The target is a 2Fe-2S ferredoxin from bacterial candidate phyla.

Target sequence: MGQEDEAVWTRVCRADEVPANGMKAFAVGGTSVLIVHTGAEFVAFQAMCPHEAIPLEQGIHDGCLLTCLEHTWQFDLKTGAPVGEAEEGLTGYRLREEGGAIYVALE

Starting minibinder sequence: QKLSEEEIFEKIKERIYRMHRFLKKYENNPNFAKLFIRKMFKRIGRLYKPDNPEAFKKNPRIRKLILDVLKDASPEILEEVKKQLQ

Predicted starting complex, target first:
């Protein structure tokens, strides 16, 4: 194994700020990050819909697909990949939960 | 910026048709469909009158459009739609 990659982990929020099946955007590191609780785990994505600059936290998800309510574009919550009519996916961020807090690697 | 009343109605109509198509995908998940209805009506209200979002519920033209477009929804979904229009 070569050199270990050392990501910069930025604290985003407490885990309890995003309840099961919820989602919320947070301002971190000069950008905005969406934290989604799928019901099973936390995942992190860009906070704005790629179609139009609409906050994704105003949308809805079923644990598998995130739906932006403006034009009902949908995105896979495991990968950020576009689904159906969506033409672009979401940028995702690596996420770790530690000590009751959520951290993301913004790079 | 100010949209005419007719321009606002056309935008609301587009959202109601999108709502109908979305609800057909979720016929077997009524709890999620109800949550979607609640959030979408909130957005319709803000589009209609941002400073009085509840006002769309009393607009006869909008009420008729919603009920006409969604008339083929399940009884459970229609009950939620009617509740949200109260």
């Amino acid at each position: 194994m070569g050199q270990e990659d050392e990501a910069v982990w930025t604290r985003v929020c407490r885990a309890d700020e995003v309840p099961a099946n919820g989602m919320k955007a947070f301002a971190v590191g000069g950008t905005s990050v969406l934290i989604v609780h799928t019901g099973a785990e936390f995942v992190a994505f860009q906070a704005m819909c790629p179609h139009e600059a609409i906050p994704l936290e105003q949308g809805i998800h079923d644990g598998c697909l995130l739906t932006c309510l403006e034009h009902t574009w949908q995105f896979d919550l495991k990968t950020g990949a576009p689904v159906g009519e969506a033409e672009e996916g979401l940028t995702g961020y690596r996420l770790r939960e530690e000590g009751g807090a959520i951290y993301v690697a913004l790079e | 910026q100010k949209l005419s009343e007719e321009e606002i109605f056309e935008k609301i109509k587009e959202r109601i048709y999108r709502m109908h198509r979305f609800l057909k995908k979720y016929e077997n998940n009524p709890n999620f469909a109800k949550l979607f209805i609640r959030k979408m009506f909130k957005r319709i209200g803000r589009l209609y009158k941002p400073d009085n979002p509840e006002a769309f519920k009393k607009n006869p033209r909008i009420r008729k459009l919603i009920l006409d477009v969604l008339k083929d929804a399940s009884p459970e979904i229609l009950e939620e739609v009617k509740k949200q229009l109260q």

The structures and outcomes described here are computed predictions, plausible but untested by experiment.

Q: What happens when the binder takes glutamate in place of Leu35 and leucine in place of Ala73?

A: It ranks higher than the starting design, and both replacements are kept. Glu35, on the binder's second helix, rests against the target's Ile60 as leucine does, while loop position 73 has no lasting target contact in either form. The contacts don't explain the gain, and neither replacement can be credited alone.

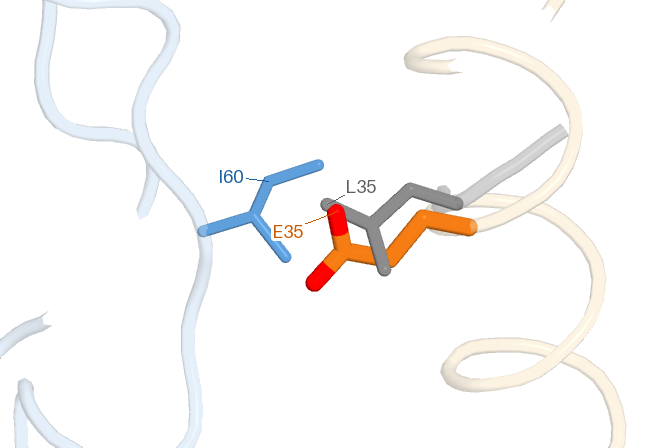
Glutamate (orange) in place of the binder's Leu35 (gray), with the target's Ile60 in blue. In every panel, a dashed line is a polar contact in that particular model; the discussion ignores those that don't recur across predictions.

Q: How about serine in place of Arg18 and leucine in place of Phe36?

A: This trial ranks far lower than the best design so far, with no reliable placement on the target. Arg18 hydrogen-bonds to the backbone of the target's Glu70 and lies against its His71 and Thr72, while Phe36 covers the target's Ile60, Leu69 and Thr72. Smaller side chains probably leave gaps at one or both sites.

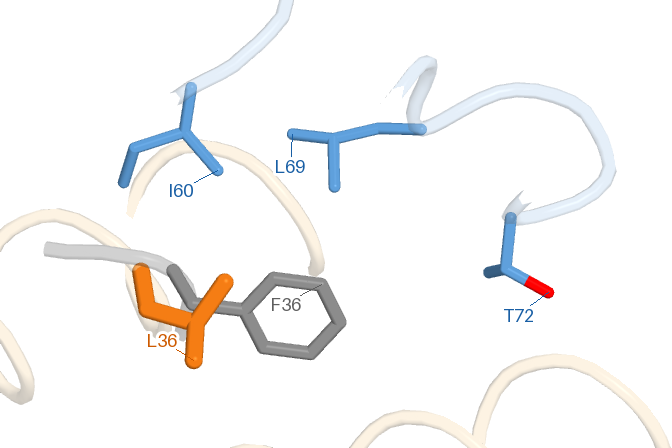
Leucine in place of Phe36, with the target's Ile60, Leu69 and Thr72.

Q: What comes of tryptophan in place of both Phe22 and Phe32?

A: The design ranks far lower, and its position on the target becomes uncertain. In the best design so far, Phe22 meets the target's Thr67, and Phe32 sits along the target's Ile60, His61 and Asp62. Tryptophan's double ring may be too bulky for at least one of these spots.

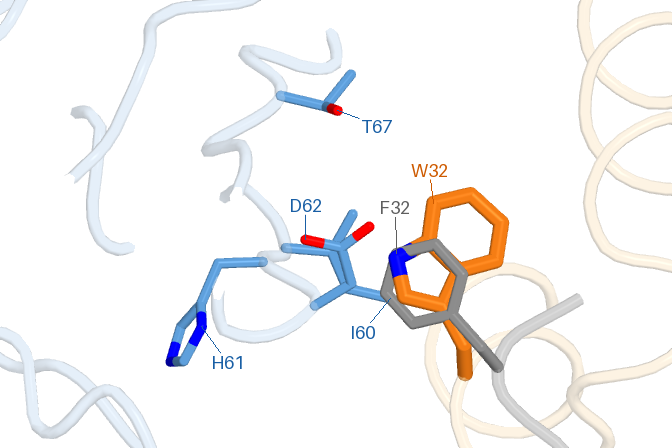
Tryptophan in place of Phe32, with the target's Ile60, His61, Asp62 and Thr67.

Q: And glutamate in place of Arg15, with leucine in place of Arg43?

A: The pair ranks far lower, yielding no dependable model of the complex. Both binder arginines form salt bridges with the target's Glu70, one from each helix. Removing those positive charges and adding a negative one likely turns attraction into repulsion.

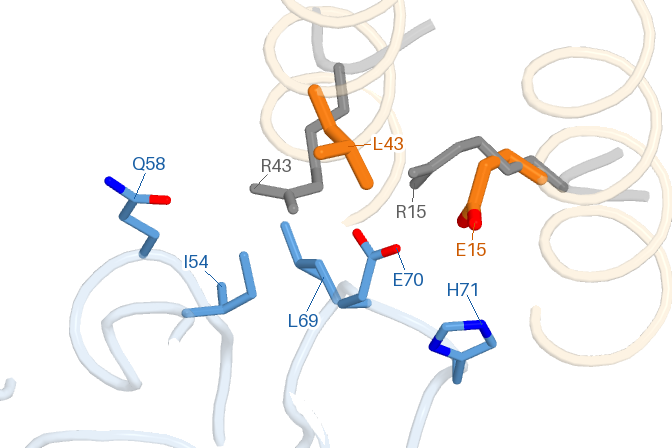
Leucine in place of Arg43 and glutamate in place of Arg15, with target residues including Gln58, Leu69 and Glu70.

Q: What do glutamine in place of Met40 and phenylalanine in place of Lys49 do?

A: Together they rank higher, and both join the best design so far. Met40 simply leans on the target's Leu69, whereas Gln40 keeps that contact and hydrogen-bonds to the same residue's backbone. Nearby, the binder's Lys39 gains contact with the target's Gly59, and the binder's Arg43 loses its contact with Leu69. Loop position 49 stays out of the interface, so the new hydrogen bond is a plausible explanation, though this trial doesn't isolate it.

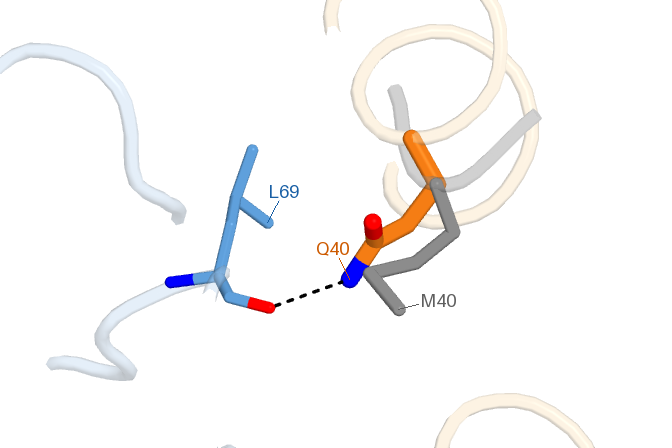
Glutamine in place of Met40, with the target's Leu69.

Q: How does serine in place of Phe36 fare by itself?

A: It ranks far lower than the best design so far, and no trustworthy fit emerges. A small, polar serine presumably cannot replace a ring spanning the target's Ile60, Leu69 and Thr72. With nothing else changed, this points to Phe36 as an anchor on that largely nonpolar patch.

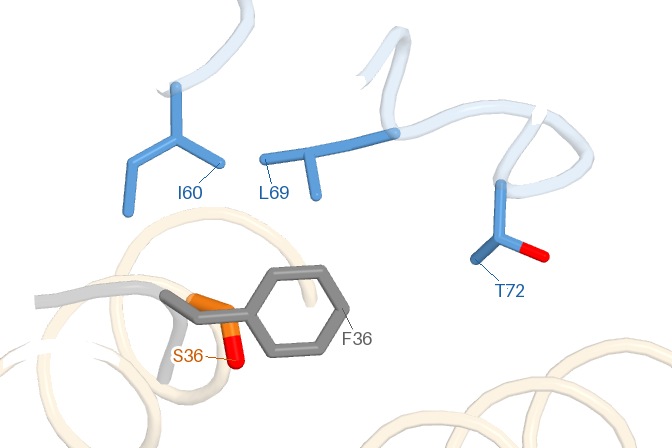
Serine in place of Phe36, with the target's Ile60, Leu69 and Thr72.

Q: What about glutamine in place of Phe22 and alanine in place of Lys39?

A: The result ranks far lower, with the binder's placement unresolved. Phe22 lies over the target's Thr67 and Thr72, and Lys39 stretches across the target's Gly59, Ile60 and Leu69. Lysine has a long hydrocarbon stem beneath its charge, so both replacements remove nonpolar surface, and either could be responsible.

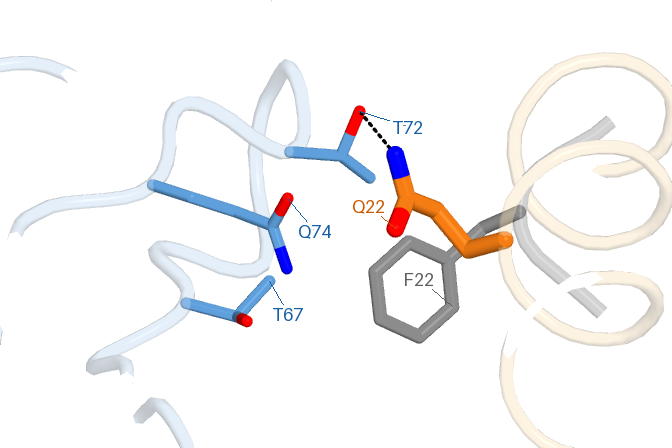
Glutamine in place of Phe22, with the target's Thr67, Thr72 and Gln74.

Q: What if the only change is histidine in place of Phe22?

A: This also ranks far lower and gives no credible docking arrangement. Histidine keeps a flat ring but is smaller and more polar. The target's Thr67 and Thr72 each carry a methyl group, which may suit phenylalanine's oily face better.

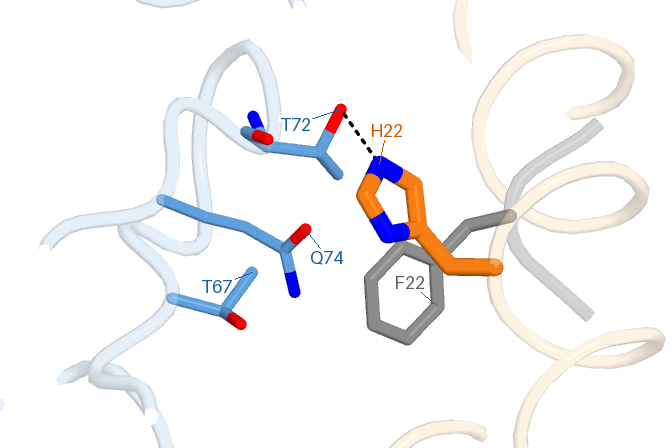
Histidine in place of Phe22, with the target's Thr67, Thr72 and Gln74.

Q: Where do tryptophan in place of Phe32 and glutamate in place of Arg43 lead?

A: They rank lower than the best design so far. Trp32 still touches the target's Ile60 and Asp62 but loses His61. Glu43 reaches the target's Leu69, yet gives up arginine's hydrogen bond to Gln58 and salt bridge to Glu70, putting like charges close together instead. New contacts from the binder's Arg21 to the target's Glu85, and from the binder's Phe22 and Lys25 to the target's Gln74, don't make up the difference. Since a complex is still predicted with Trp32, Trp22 looks the likelier problem in the double-tryptophan trial.

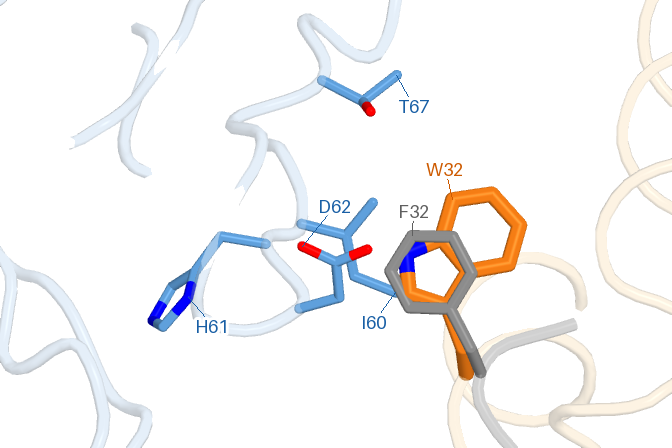
Tryptophan in place of Phe32, with the target's Ile60, His61, Asp62 and Thr67.

Q: What is the effect of leucine in place of Gln40?

A: The binder ranks lower. Leucine only grazes the target's Leu69, and its side chain cannot make glutamine's hydrogen bond to the backbone there. The contact shifts seen earlier at the binder's Lys39 and Arg43 also reverse. This supports a role for the amide: even a hydrophobic target residue offers polar backbone atoms.

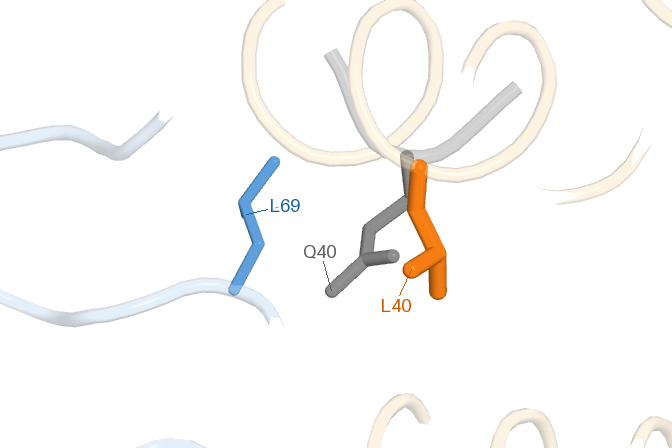
Leucine in place of Gln40, with the target's Leu69.

Q: How does the design respond to isoleucine in place of both Lys11 and Leu47?

A: It ranks about the same, so neither replacement is kept. Position 11 has no persistent target contact, and position 47 just brushes the target's Glu70, before and after. The binder's Arg15 gains a hydrogen bond to the target's Leu69 backbone while its Lys39 loses contact with the target's Gly59, to little net effect.

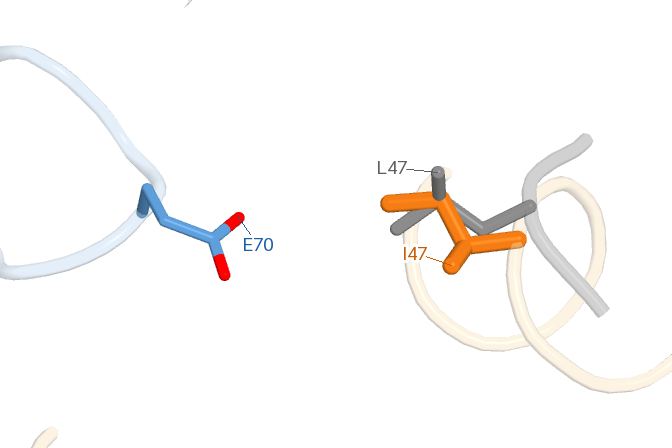
Isoleucine in place of Leu47, with the target's Glu70.

Q: And valine in place of Glu35?

A: The ranking hardly moves, and Glu35 stays. Valine sits against the target's Ile60 just as glutamate does, which suggests this contact doesn't depend on charge.

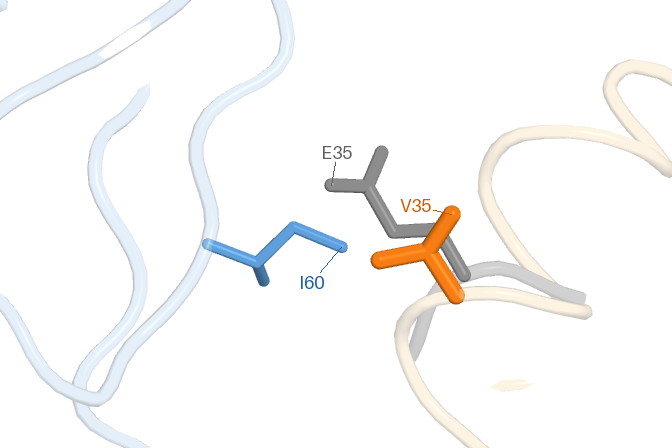
Valine in place of Glu35, with the target's Ile60.

Q: What happens with tyrosine in place of Phe22?

A: Tyrosine ranks lower. It keeps the contacts with the target's Thr67 and Thr72 and even adds a hydrogen bond to Thr67, so the contacts alone don't explain the drop. Perhaps taking its hydroxyl out of water costs more than the new bond repays.

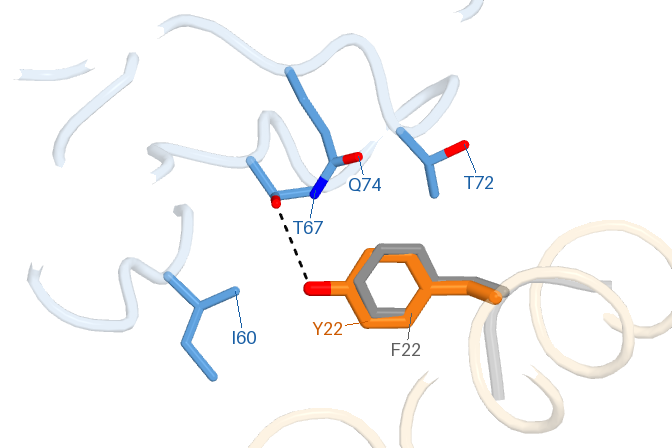
Tyrosine in place of Phe22, with the target's Ile60, Thr67, Thr72 and Gln74.

Q: How about tyrosine in place of Arg15 and leucine in place of Arg18?

A: This combination ranks far lower and cannot be placed reliably. It removes the side chains behind Arg15's salt bridge to the target's Glu70 and Arg18's hydrogen bond to that residue's backbone. Arg18 also lies against the target's His71. Uncharged replacements probably serve this acidic loop poorly, though their separate effects are unknown.

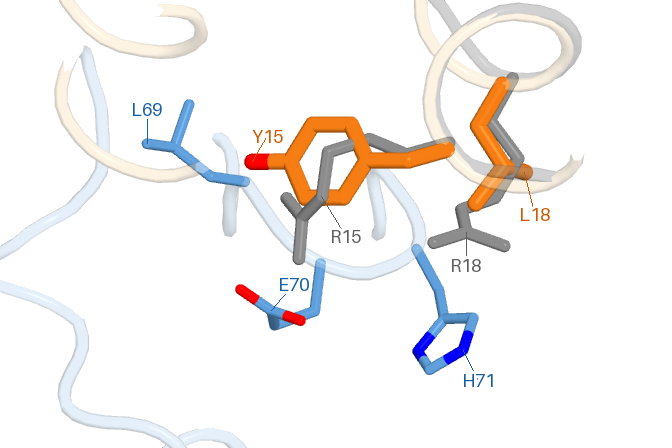
Leucine in place of Arg18 and tyrosine in place of Arg15, overlaid on the earlier design's pose, with the target's Leu69, Glu70 and His71.

Q: What comes of pairing tyrosine in place of Phe22 with glutamate in place of Lys39?

A: The pair ranks far lower, leaving the shape of the complex in doubt. Tyr22 alone, over the target's threonines, causes a smaller drop, so Glu39 appears to add harm. Glutamate is shorter than the lysine that spans the target's Gly59, Ile60 and Leu69, and its charge may be unwelcome on an already acidic surface.

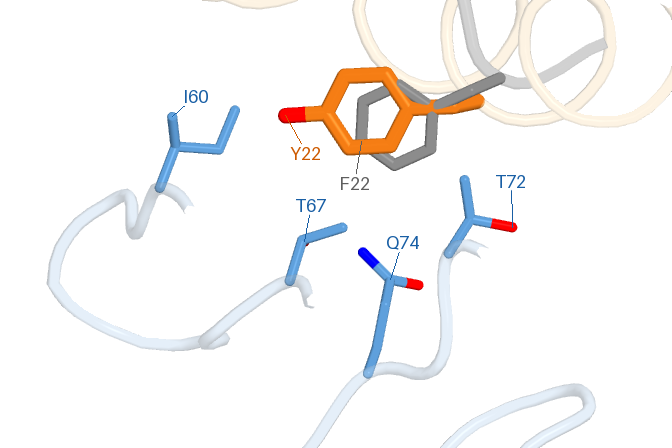
Tyrosine in place of Phe22, with the target's Ile60, Thr67, Thr72 and Gln74.

Q: What does tyrosine in place of Phe32 do?

A: It ranks roughly level with the best design so far and isn't adopted. Either ring meets the target's Ile60, His61 and Asp62. An added hydroxyl seems easier to accommodate here than at binder position 22.

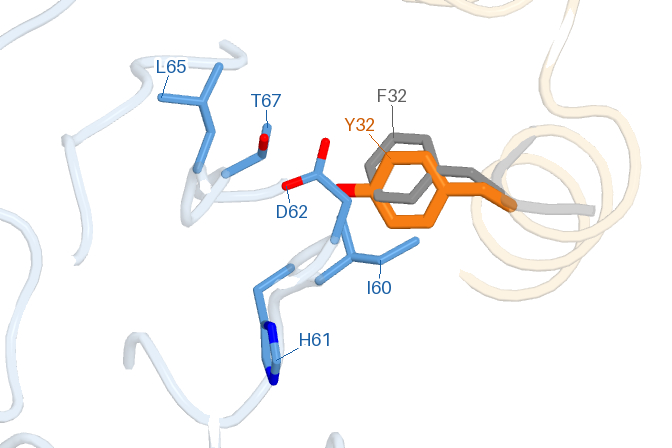
Tyrosine in place of Phe32, with target residues including Ile60, His61 and Asp62.

Q: What about histidine in place of Tyr26 and tyrosine in place of Lys39?

A: This trial ranks far lower, with no convincing fit to the target. Histidine may be too short to keep Tyr26's hydrogen bond to the target's Gln74. A rigid tyrosine may also fail to follow the target's Gly59, Ile60 and Leu69 as flexible lysine does. The trial cannot separate these possibilities.

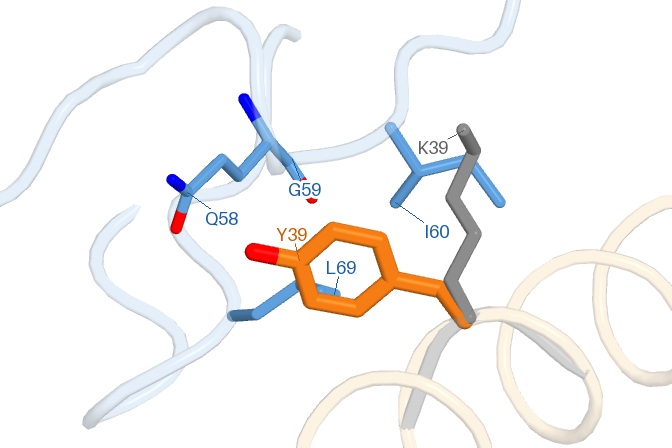
Tyrosine in place of Lys39, overlaid on the earlier design's pose, with the target's Gln58, Gly59, Ile60 and Leu69.

Q: How does isoleucine in place of Phe32 fare?

A: It ranks far higher and becomes the best design so far. Ile32 keeps contact with the target's Ile60 and Asp62 but not His61. The binder's Tyr26 now touches and hydrogen-bonds to that Asp62, and its Lys25 hydrogen-bonds to the target's Gln74. In exchange, the binder's Phe22 and Lys39 no longer press against the target's Thr72 and Gly59, respectively, and its Arg43 drops a hydrogen bond to the target's Gln58. The compact, branched side chain may let the first helix settle in a way that none of the rings tried here allows.

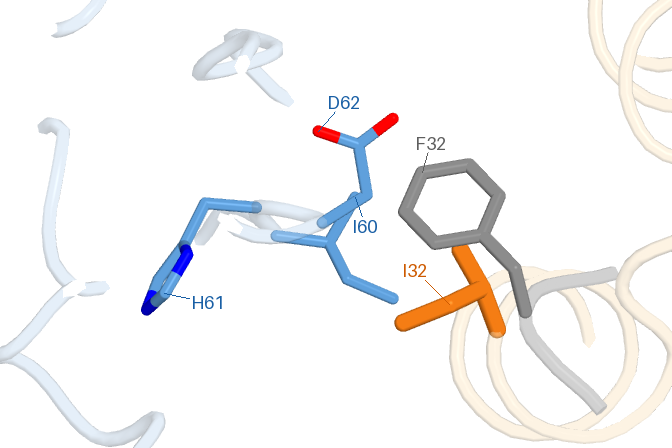
Isoleucine in place of Phe32, with the target's Ile60, His61 and Asp62.

Q: What happens with lysine in place of Arg15 and alanine in place of Leu47?

A: The design ranks far lower than the Ile32 version, so neither is kept. Lys15 preserves the salt bridge to the target's Glu70 and adds a hydrogen bond to its backbone, and the binder's Arg43 regains its bond to the target's Gln58. Ala47 loses only a glancing touch on Glu70. These contacts don't account for so large a fall.

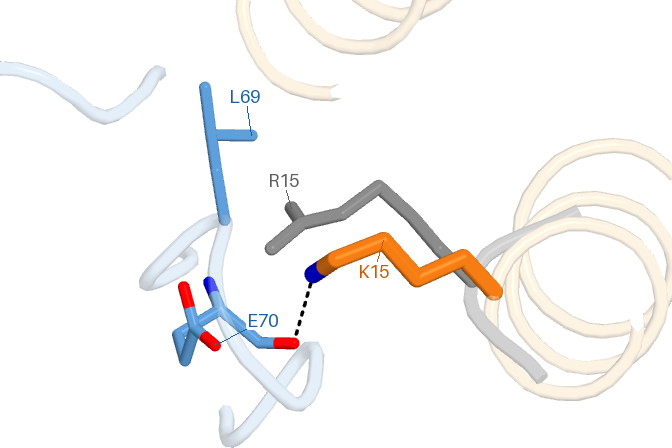
Lysine in place of Arg15, with the target's Leu69 and Glu70.

The best design overall carries Ile32, Glu35, Gln40, Phe49 and Leu73. It ranks far higher than the start, and its interface is predicted with confidence.

Final sequence: QKLSEEEIFEKIKERIYRMHRFLKKYENNPNIAKEFIRKQFKRIGRLYFPDNPEAFKKNPRIRKLILDVLKDLSPEILEEVKKQLQ

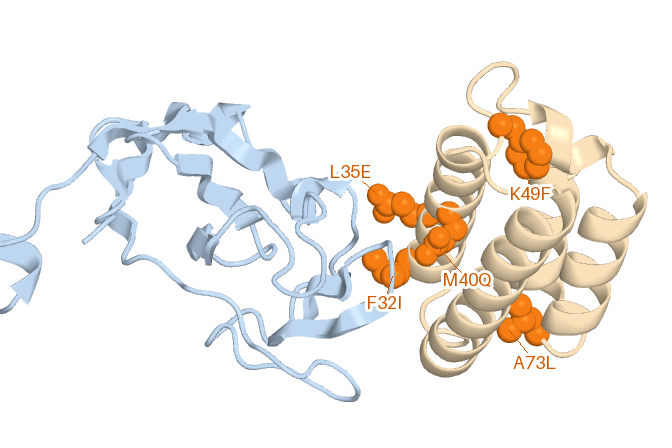
The final complex, with the target in pale blue, the binder in pale orange and side chains that differ from the start as orange spheres.

For this target, the predictions favor a nonpolar center with polar contacts around it. The center needs phenylalanine at binder position 36, over the target's Ile60, Leu69 and Thr72, and at position 22, against its Thr67. At position 32, compact isoleucine is preferred to an aromatic ring, while position 35 is more tolerant.

Around that center, they favor arginines at binder positions 15, 18 and 43 to engage the target's Glu70, with lysine at 39 and glutamine at 40 to reach the target's backbone at Gly59 and Leu69. The binder's Arg21, Lys25 and Tyr26 complete the modelled rim at the target's Glu85, Gln74 and Asp62, though none is tested alone.

The predictions argue against shrinking the binder's Phe36, making its Phe22 bulkier or more polar, or trading its Gln40 for leucine. On the evidence of paired replacements, they also discourage giving up the arginines around the target's Glu70 or putting acidic side chains at binder positions 15, 39 and 43.